The starting design is a 78-residue minibinder that lays two helices against a largely helical target, a co-chaperone DjlA N-terminal domain-containing protein from Alteromonadaceae. All structures and binding changes here are computed, with none measured in the lab.

Target: MAELHRLDTRQHQLHNEALIKLTVLLYQIDGKVTLTEQDYFDELLQEMSWHSGISKEAYVNDAIHQAREAIDSVAAPEFVRSLSDELNIDAARSLEVAMAITKVDGVRSEKEVELLALLANRVLARGLVA

Starting design: SRAELERRKKSLQGRFKAASAFFKERQAKIKALKKKVKGSEPGYKELIKAADENLEAALEIVLSLLLQLQEVQRLQAQ

Folding the sequences together gives this model.
């Protein structure tokens, strides 16, 4: 039981790390981060339990940099695909978070629509359309 | 019942595939429209806005169906 709980905790940690990366990618994709997006992200972070030697704040700062680099090099689709296994630890939560952050300011941008479509069809539908 | 969940899953799978295909078709049409209607033609911005709204509506159907598939799969695992 203790070993299963450690494995479950590790899976939750990996999922939370991927959610952070996905969220910071989505809210940076249009070049500006709004106060409403920041408020949503802060709330998401407060919900997360954190079980890592790297602090949540340090992880977030690094994730912001990595996501910005991916956007600037036109590699956002590859960035999303690289998170596939970890996002699928809880695919429903991954989808719900992605939907929420992209809709918090109302109408989604073309880039957000494209990334959500990719996420839905190429990342989170795996094993559901079999 | 398990049989009912499996029937619902198969229906949702078909609808998800159809919704995804429809989204891709609309997306391609909007790309073609943007290439064809260049510059500051009268009504261009309104035409593109309507097309973008239709594309987002098509996306919402895809996302809603995926959420329902995820829920059916969760129920099957119980």
């Amino acid at each position: 039981m203790a070993e299963l709980h450690r494995l479950d905790t590790r899976q939750h940690q990996l999922h939370n790390e991927a959610l952070i990366k996905l969220t910071v990618l989505l809210y940076q994709i249009d070049g500006k981060v709004t106060l409403t997006e920041q408020d949503y992200f802060d709330e998401l972070l407060q919900e997360m339990s954190w079980h890592s030697g790297i602090s949540k704040e340090a992880y977030v700062n690094d994730a912001i940099h990595q996501a910005r680099e991916a956007i600037d090099s036109v590699a956002a689709p590859e960035f999303v695909r690289s998170l596939s296994d970890e996002l699928n630890i809880d695919a429903a939560r991954s989808l719900e978070v992605a939907m929420a952050i992209t809709k918090v300011d109302g109408v989604r941008s073309e880039k957000e629509v494209e990334l959500l479509a990719l996420l839905a069809n190429r990342v989170l539908a795996r094993g559901l359309v079999a | 019942s398990r049989a009912e969940l499996e029937r619902r899953k198969k229906s949702l799978q078909g609808r998800f595939k159809a919704a995804s295909a429809f989204f891709k078709e609309r997306q391609a049409k909007i790309k073609a429209l943007k290439k064809k209607v260049k510059g500051s033609e009268p009504g261009y911005k309104e035409l593109i806005k309507a097309a973008d709204e239709n594309l987002e509506a098509a996306l919402e159907i895809v996302l809603s169906l995926l959420l329902q598939l995820q829920e059916v799969q969760r129920l099957q695992a119980q």

Below, residues numbered 90 and above are the target's, and lower numbers are the binder's. The binder's second helix sets Leu55, Leu59, Leu63, Leu66 and Leu67 against a nonpolar surface that includes Leu95, Met99, Val113 and Ala120. Its first helix runs alongside, past Ala117 and Val129. At one end, Lys34 forms a salt bridge with Glu110, while Glu56 and Glu60 pair with Arg108.

## Candidate 1

Problem: How would you describe the impact of leucine 55 to phenylalanine plus leucine 66 to methionine?

Solution: Strongly negative, in the prediction. Phe55 keeps the contact with Val113, but Met66 loses Leu124. A flexible, unbranched chain may fill this site less snugly than leucine, though neither substitution is tested alone.

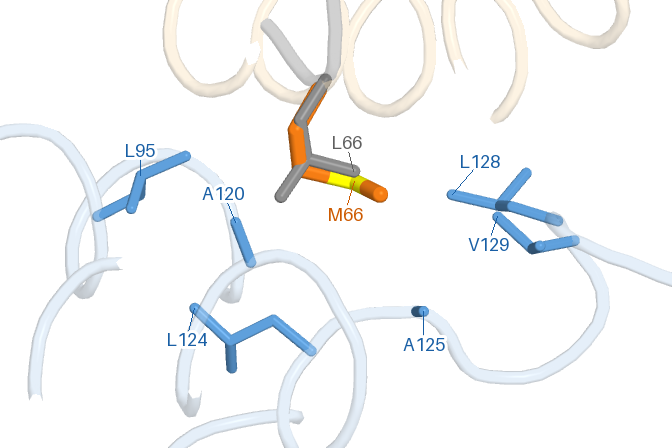
Leucine 66 to methionine near Leu95 and Leu124, with the old side chain gray, the new one orange and target residues blue. Here and below, any dashes link polar atoms that lie close in one sampled model; the discussion ignores those that don't recur across predictions.

## Candidate 2

Problem: What do leucine 55 to valine and leucine 66 to tryptophan do to affinity?

Solution: They lower predicted affinity. The shorter Val55 only grazes Val113. Trp66 spreads to Ala91, Ala92 and Leu128 and hydrogen-bonds to the Ala120 backbone, but Gln70 loses its bond to Ala91. The large ring may disturb its neighbors.

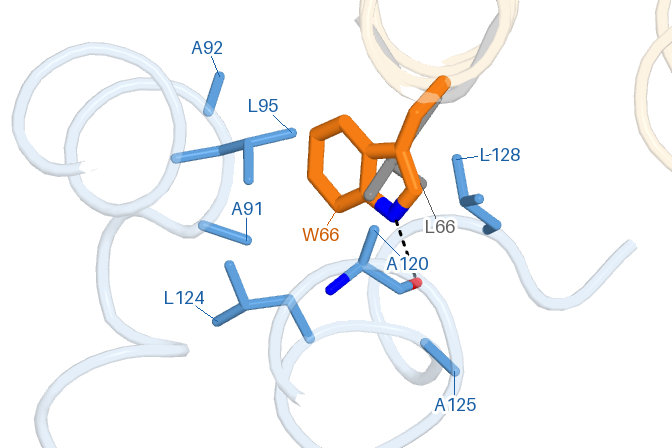
Leucine 66 to tryptophan among Ala91, Leu95, Ala120 and Leu128.

## Candidate 3

Problem: In what direction, if any, would leucine 63 to isoleucine and leucine 69 to tyrosine move binding?

Solution: Downward, as modelled. Ile63 adds Leu95 and Ala120 to its Met99 contact, and Tyr69 settles against Leu128. Elsewhere, contacts with Val113 and Val129 slip, so the local gains may cost the overall fit.

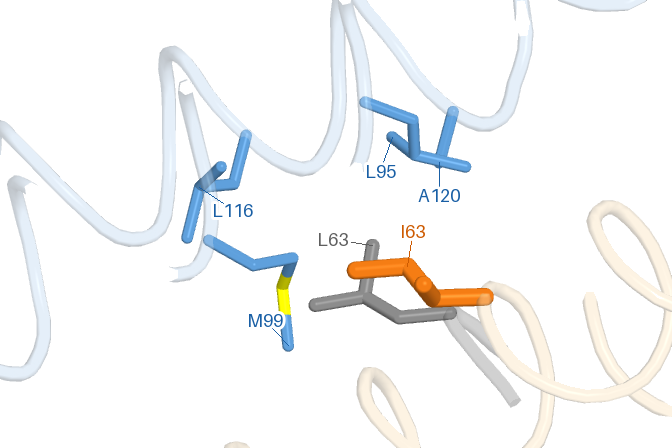
Leucine 63 to isoleucine beside Leu95, Met99 and Ala120.

## Candidate 4

Problem: Is a variant with leucine 63 to phenylalanine and leucine 66 to glutamine predicted to bind more strongly?

Solution: No, it is predicted to bind far more weakly. Phe63 reaches beyond Met99 to Leu95, Leu116 and Ala120. Gln66 hydrogen-bonds to the backbone of Ala120 and Leu124, but those bonds may not repay moving an amide out of water into a greasy site.

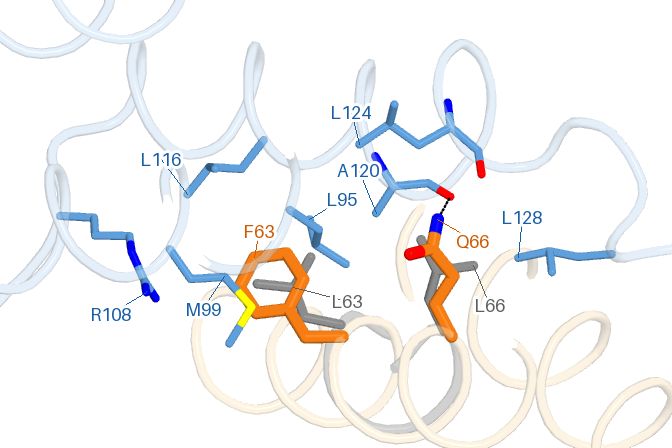
Leucine 63 to phenylalanine and leucine 66 to glutamine near Leu95, Met99 and Ala120.

## Candidate 5

Problem: Are lysine 34 to tyrosine and glutamate 56 to aspartate harmful or helpful to the complex?

Solution: Helpful, by prediction. Tyr34 trades the Glu110 salt bridge for packing against Ser109 and Glu110 and a hydrogen bond to the Arg108 backbone. Asp56 gives up its own bond to that backbone but keeps the Arg108 salt bridge. The binder shifts, perhaps seating better against this loop. Both substitutions enter the working design.

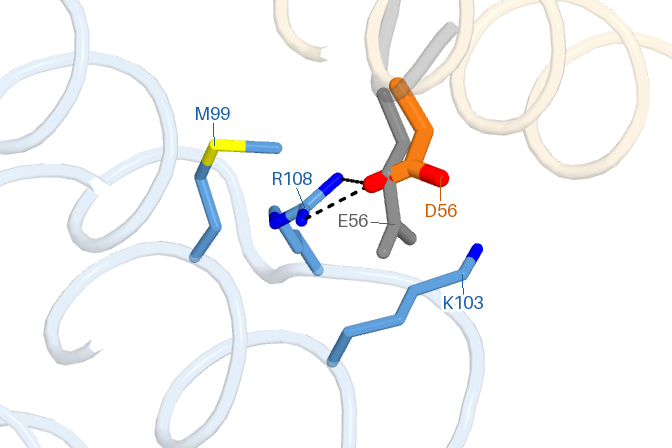
Glutamate 56 to aspartate near Lys103 and Arg108, with the old binder laid onto the new pose.

## Candidate 6

Problem: Are phenylalanine 23 to tyrosine and tyrosine 34 to lysine tolerated without loss of affinity?

Solution: No, predicted affinity drops. Lys34 regains the Glu110 salt bridge but lacks tyrosine's bond to the loop backbone. As the binder shifts, Tyr23 leaves Ala120 and Asn121 for Val113, and Lys24 nears Arg122, where like charges may repel.

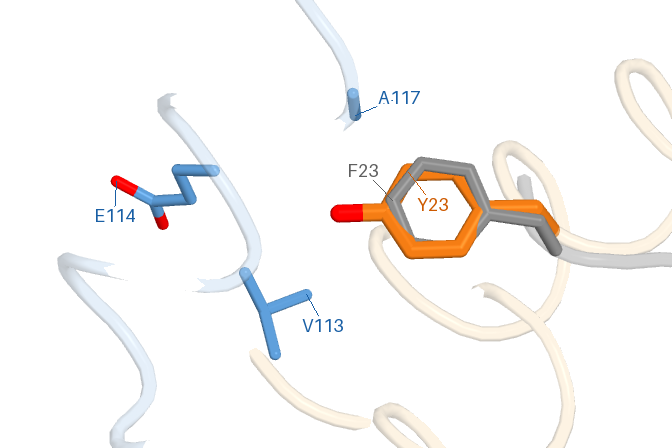
Phenylalanine 23 to tyrosine near Val113 and Ala117, with the old binder laid onto the new pose.

## Candidate 7

Problem: What is the likely impact of tyrosine 34 to aspartate with leucine 66 to methionine?

Solution: Sharply negative for predicted binding. The short, acidic Asp34 makes no lasting contact and seems a poor partner for Glu110. In a shifted pose, Met66 gains Leu95 but loses Ala91, Ala92 and Leu128. Both ends of the interface appear to loosen.

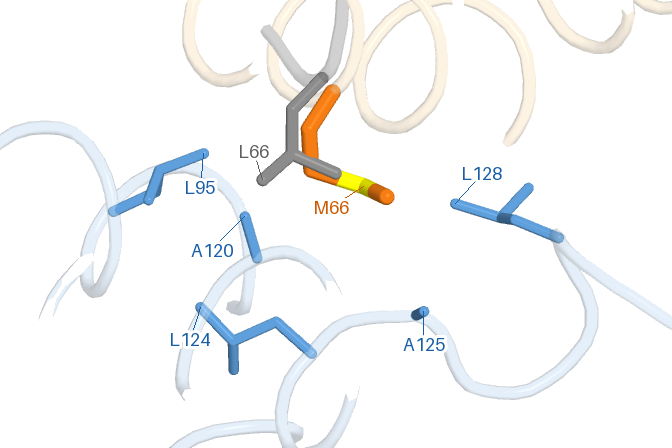
Leucine 66 to methionine near Leu95 and Ala125, with the old binder laid onto the new pose.

## Candidate 8

Problem: What do leucine 59 to phenylalanine and leucine 63 to alanine do to affinity?

Solution: They reduce computed affinity. The binder moves, and Phe59 leaves Met99 for Val113 and Ala117. Little Ala63 retains Met99 but loses Ala92, Leu95 and Glu96, probably leaving a gap that the ring does not fill.

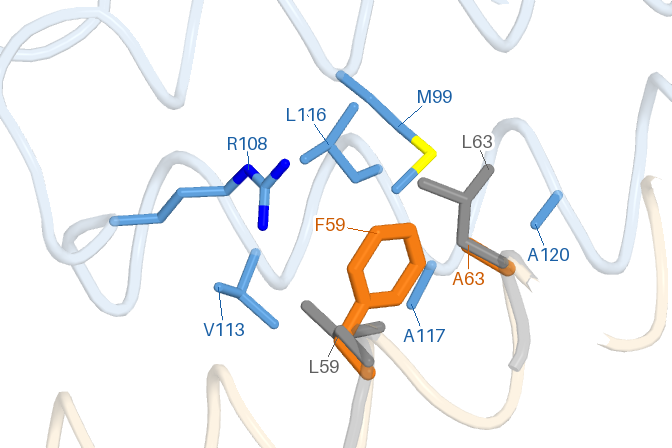
Leucine 59 to phenylalanine and leucine 63 to alanine near Met99 and Leu116, with the old binder laid onto the new pose.

## Candidate 9

Problem: Which way, if any, would phenylalanine 23 to leucine and leucine 67 to glutamine move binding?

Solution: Upward, in the model. Phe23 lay against Ala117, Ala120 and Asn121, whereas Leu23 only brushes the last two. Gln67 likewise eases away from Ala92. Farther off, Gln13 switches its backbone hydrogen bond from Leu128 to Gly127 and gains packing against Leu128 and Ala130. The contacts offer no clear explanation for the gain. Both substitutions join the working design.

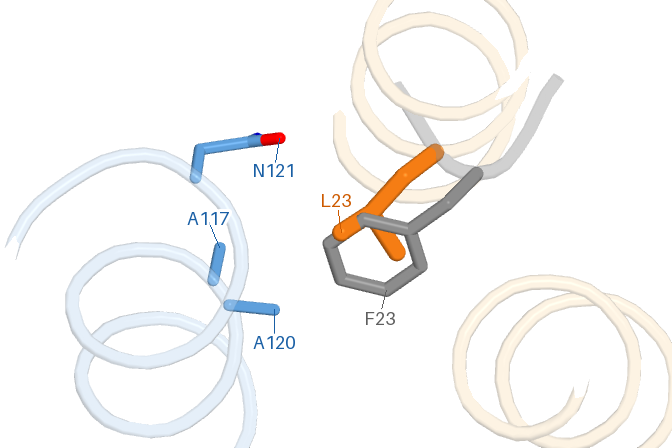
Phenylalanine 23 to leucine beside Ala117, Ala120 and Asn121.

## Candidate 10

Problem: Is a variant with leucine 55 to phenylalanine and glutamine 70 to arginine predicted to bind more strongly?

Solution: No, its predicted binding is comparable, and the working design stays. Phe55 extends from Val113 to Leu116 and Ala117. Arg70 trades hydrogen bonds with Asp90, Ala91 and Ala92 for an Asp90 salt bridge. That Phe55 is tolerated here hints that Met66 was the trouble in candidate 1, though the surrounding sequence differs.

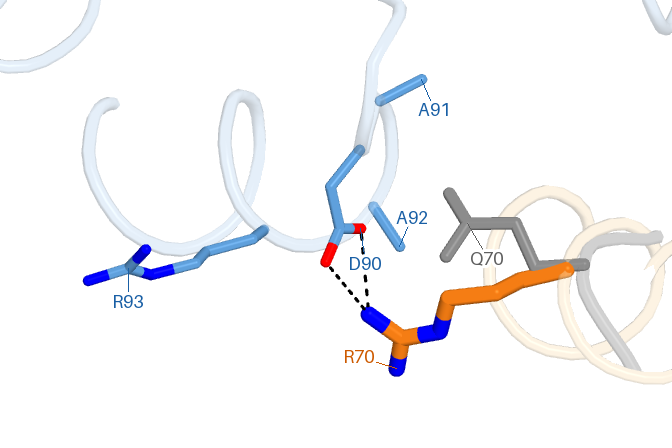
Glutamine 70 to arginine beside Asp90, Ala91 and Ala92.

## Candidate 11

Problem: Are leucine 55 to methionine and leucine 59 to methionine harmful or helpful?

Solution: Harmful to the modelled complex. Met55 still meets Val113, and Met59 adds Leu95 and Ala120 to Met99 and Leu116. Gln13 returns to its earlier hydrogen bond. The contacts explain little, though flexible methionines may cost more to hold still.

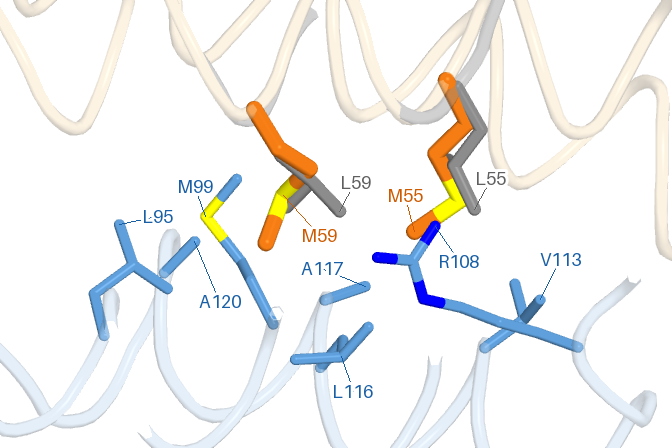
Leucine 55 to methionine and leucine 59 to methionine near Met99, Val113 and Leu116.

## Candidate 12

Problem: Are glutamine 27 to methionine and leucine 63 to tyrosine tolerated without loss of affinity?

Solution: No, computed affinity falls. Met27 adds Leu116 to its Ala117 contact. Tyr63 hydrogen-bonds to Glu96 but abandons Leu95 and Met99, plausibly a poor exchange for leucine's nonpolar fit.

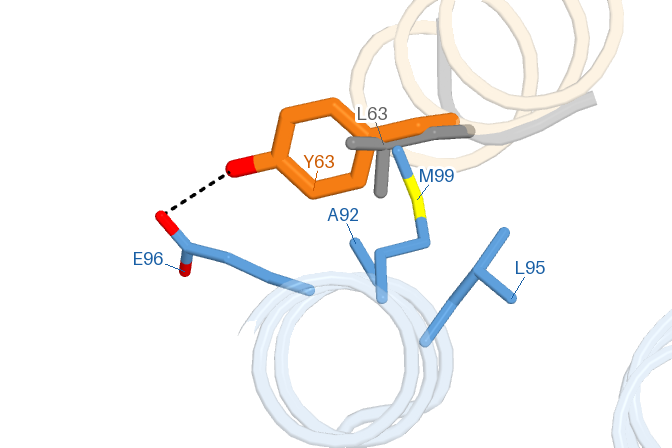
Leucine 63 to tyrosine among Ala92, Leu95, Glu96 and Met99.

## Candidate 13

Problem: How would you describe the impact of aspartate 52 to phenylalanine plus valine 62 to leucine?

Solution: Negative, the prediction suggests. Phe52 still rests against Val107 and Arg108, but cannot reproduce aspartate's salt bridge and backbone hydrogen bond with Arg108. Leu62, despite its size, only skims Leu95 and Ala120, where valine nestled. Either loss could matter.

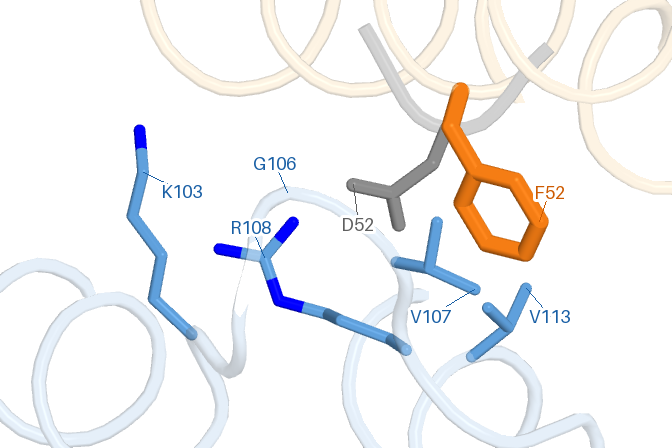
Aspartate 52 to phenylalanine beside Val107 and Arg108.

## Candidate 14

Problem: What do tyrosine 34 to methionine and isoleucine 48 to lysine do to affinity?

Solution: They weaken predicted binding. Lys48 engages Val107 more than isoleucine did, but Met34 loses tyrosine's hold on Arg108, Ser109 and Glu110. Every move away from Tyr34 has accompanied a decline, suggesting that its ring and hydroxyl suit this loop.

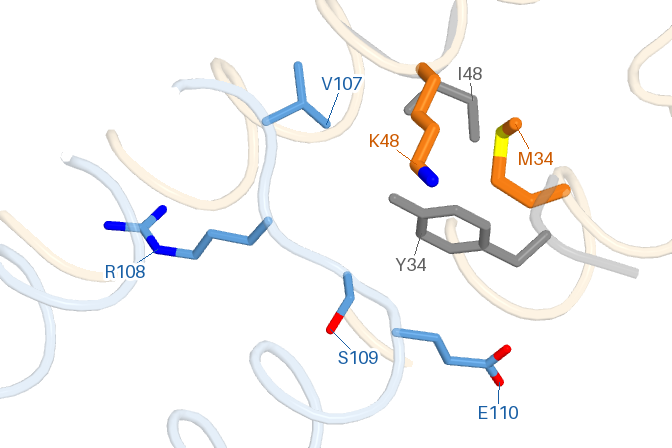
Tyrosine 34 to methionine and isoleucine 48 to lysine along the stretch from Val107 to Glu110.

## Candidate 15

Problem: In what direction, if any, would aspartate 52 to glutamine and aspartate 56 to glutamine move binding?

Solution: Downward, as computed. Both salt bridges to Arg108 vanish and the binder shifts. Gln56 hydrogen-bonds to the Arg108 backbone, while Gln52 merely brushes Glu110. Neutral amides seem to be poor replacements for acids beside this arginine.

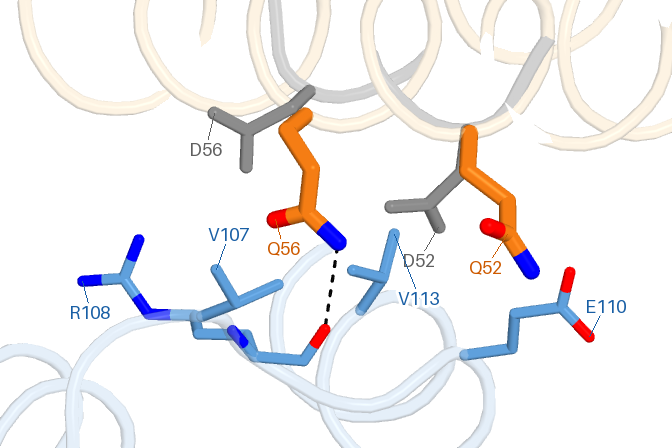
Aspartate 52 to glutamine and aspartate 56 to glutamine near Arg108 and Glu110, with the old binder laid onto the new pose.

## Candidate 16

Problem: Is a variant with lysine 9 to alanine and leucine 65 to methionine predicted to bind more strongly?

Solution: No, predicted binding is about the same, and neither substitution is kept. Position 9 has no lasting target contact with either side chain, and Met65 leans on Leu128 just as leucine does.

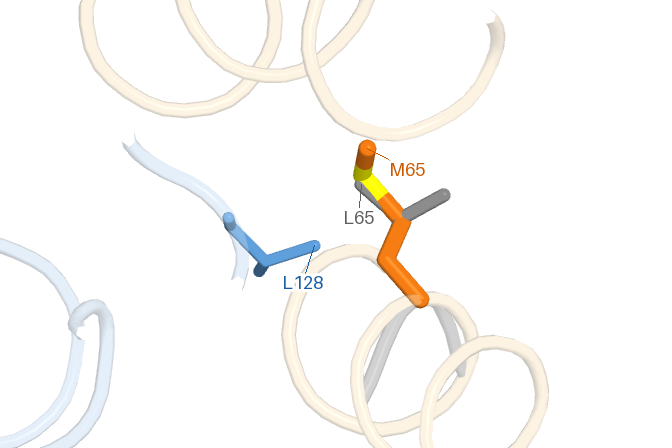
Leucine 65 to methionine beside Leu128.

## What the target wants

The best design is candidate 9, carrying phenylalanine 23 to leucine, lysine 34 to tyrosine, glutamate 56 to aspartate and leucine 67 to glutamine. It is predicted to bind better than the start, with a confidently modelled interface.

Final design: SRAELERRKKSLQGRFKAASAFLKERQAKIKALYKKVKGSEPGYKELIKAADENLDAALEIVLSLLQQLQEVQRLQAQ

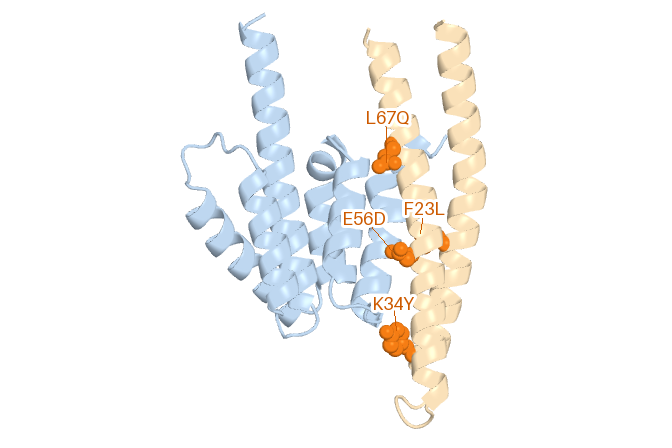
The final complex, with the target pale blue, the binder pale orange and side chains that differ from the start as orange spheres.

Since substitutions came in pairs, preferences at single positions are inferences. The predictions favor a nonpolar center of Leu59, Val62, Leu63 and Leu66, fitted against the surface around Leu95 and Met99. At the Arg108 loop, they favor acids at 52 and 56, with tyrosine at 34 bonding to the backbone. At the other end, Gln13 and Gln70 supply hydrogen bonds near Gly127 and Asp90, while Phe16 covers Leu128 and Val129.

Leu23 and Gln67 are favored together despite their light contact, and there appears to be some latitude at 9, 55, 65 and 70. The predictions discourage removing the acids, replacing Tyr34 or swapping the central leucines, especially Leu66, even for side chains that touch more of the target.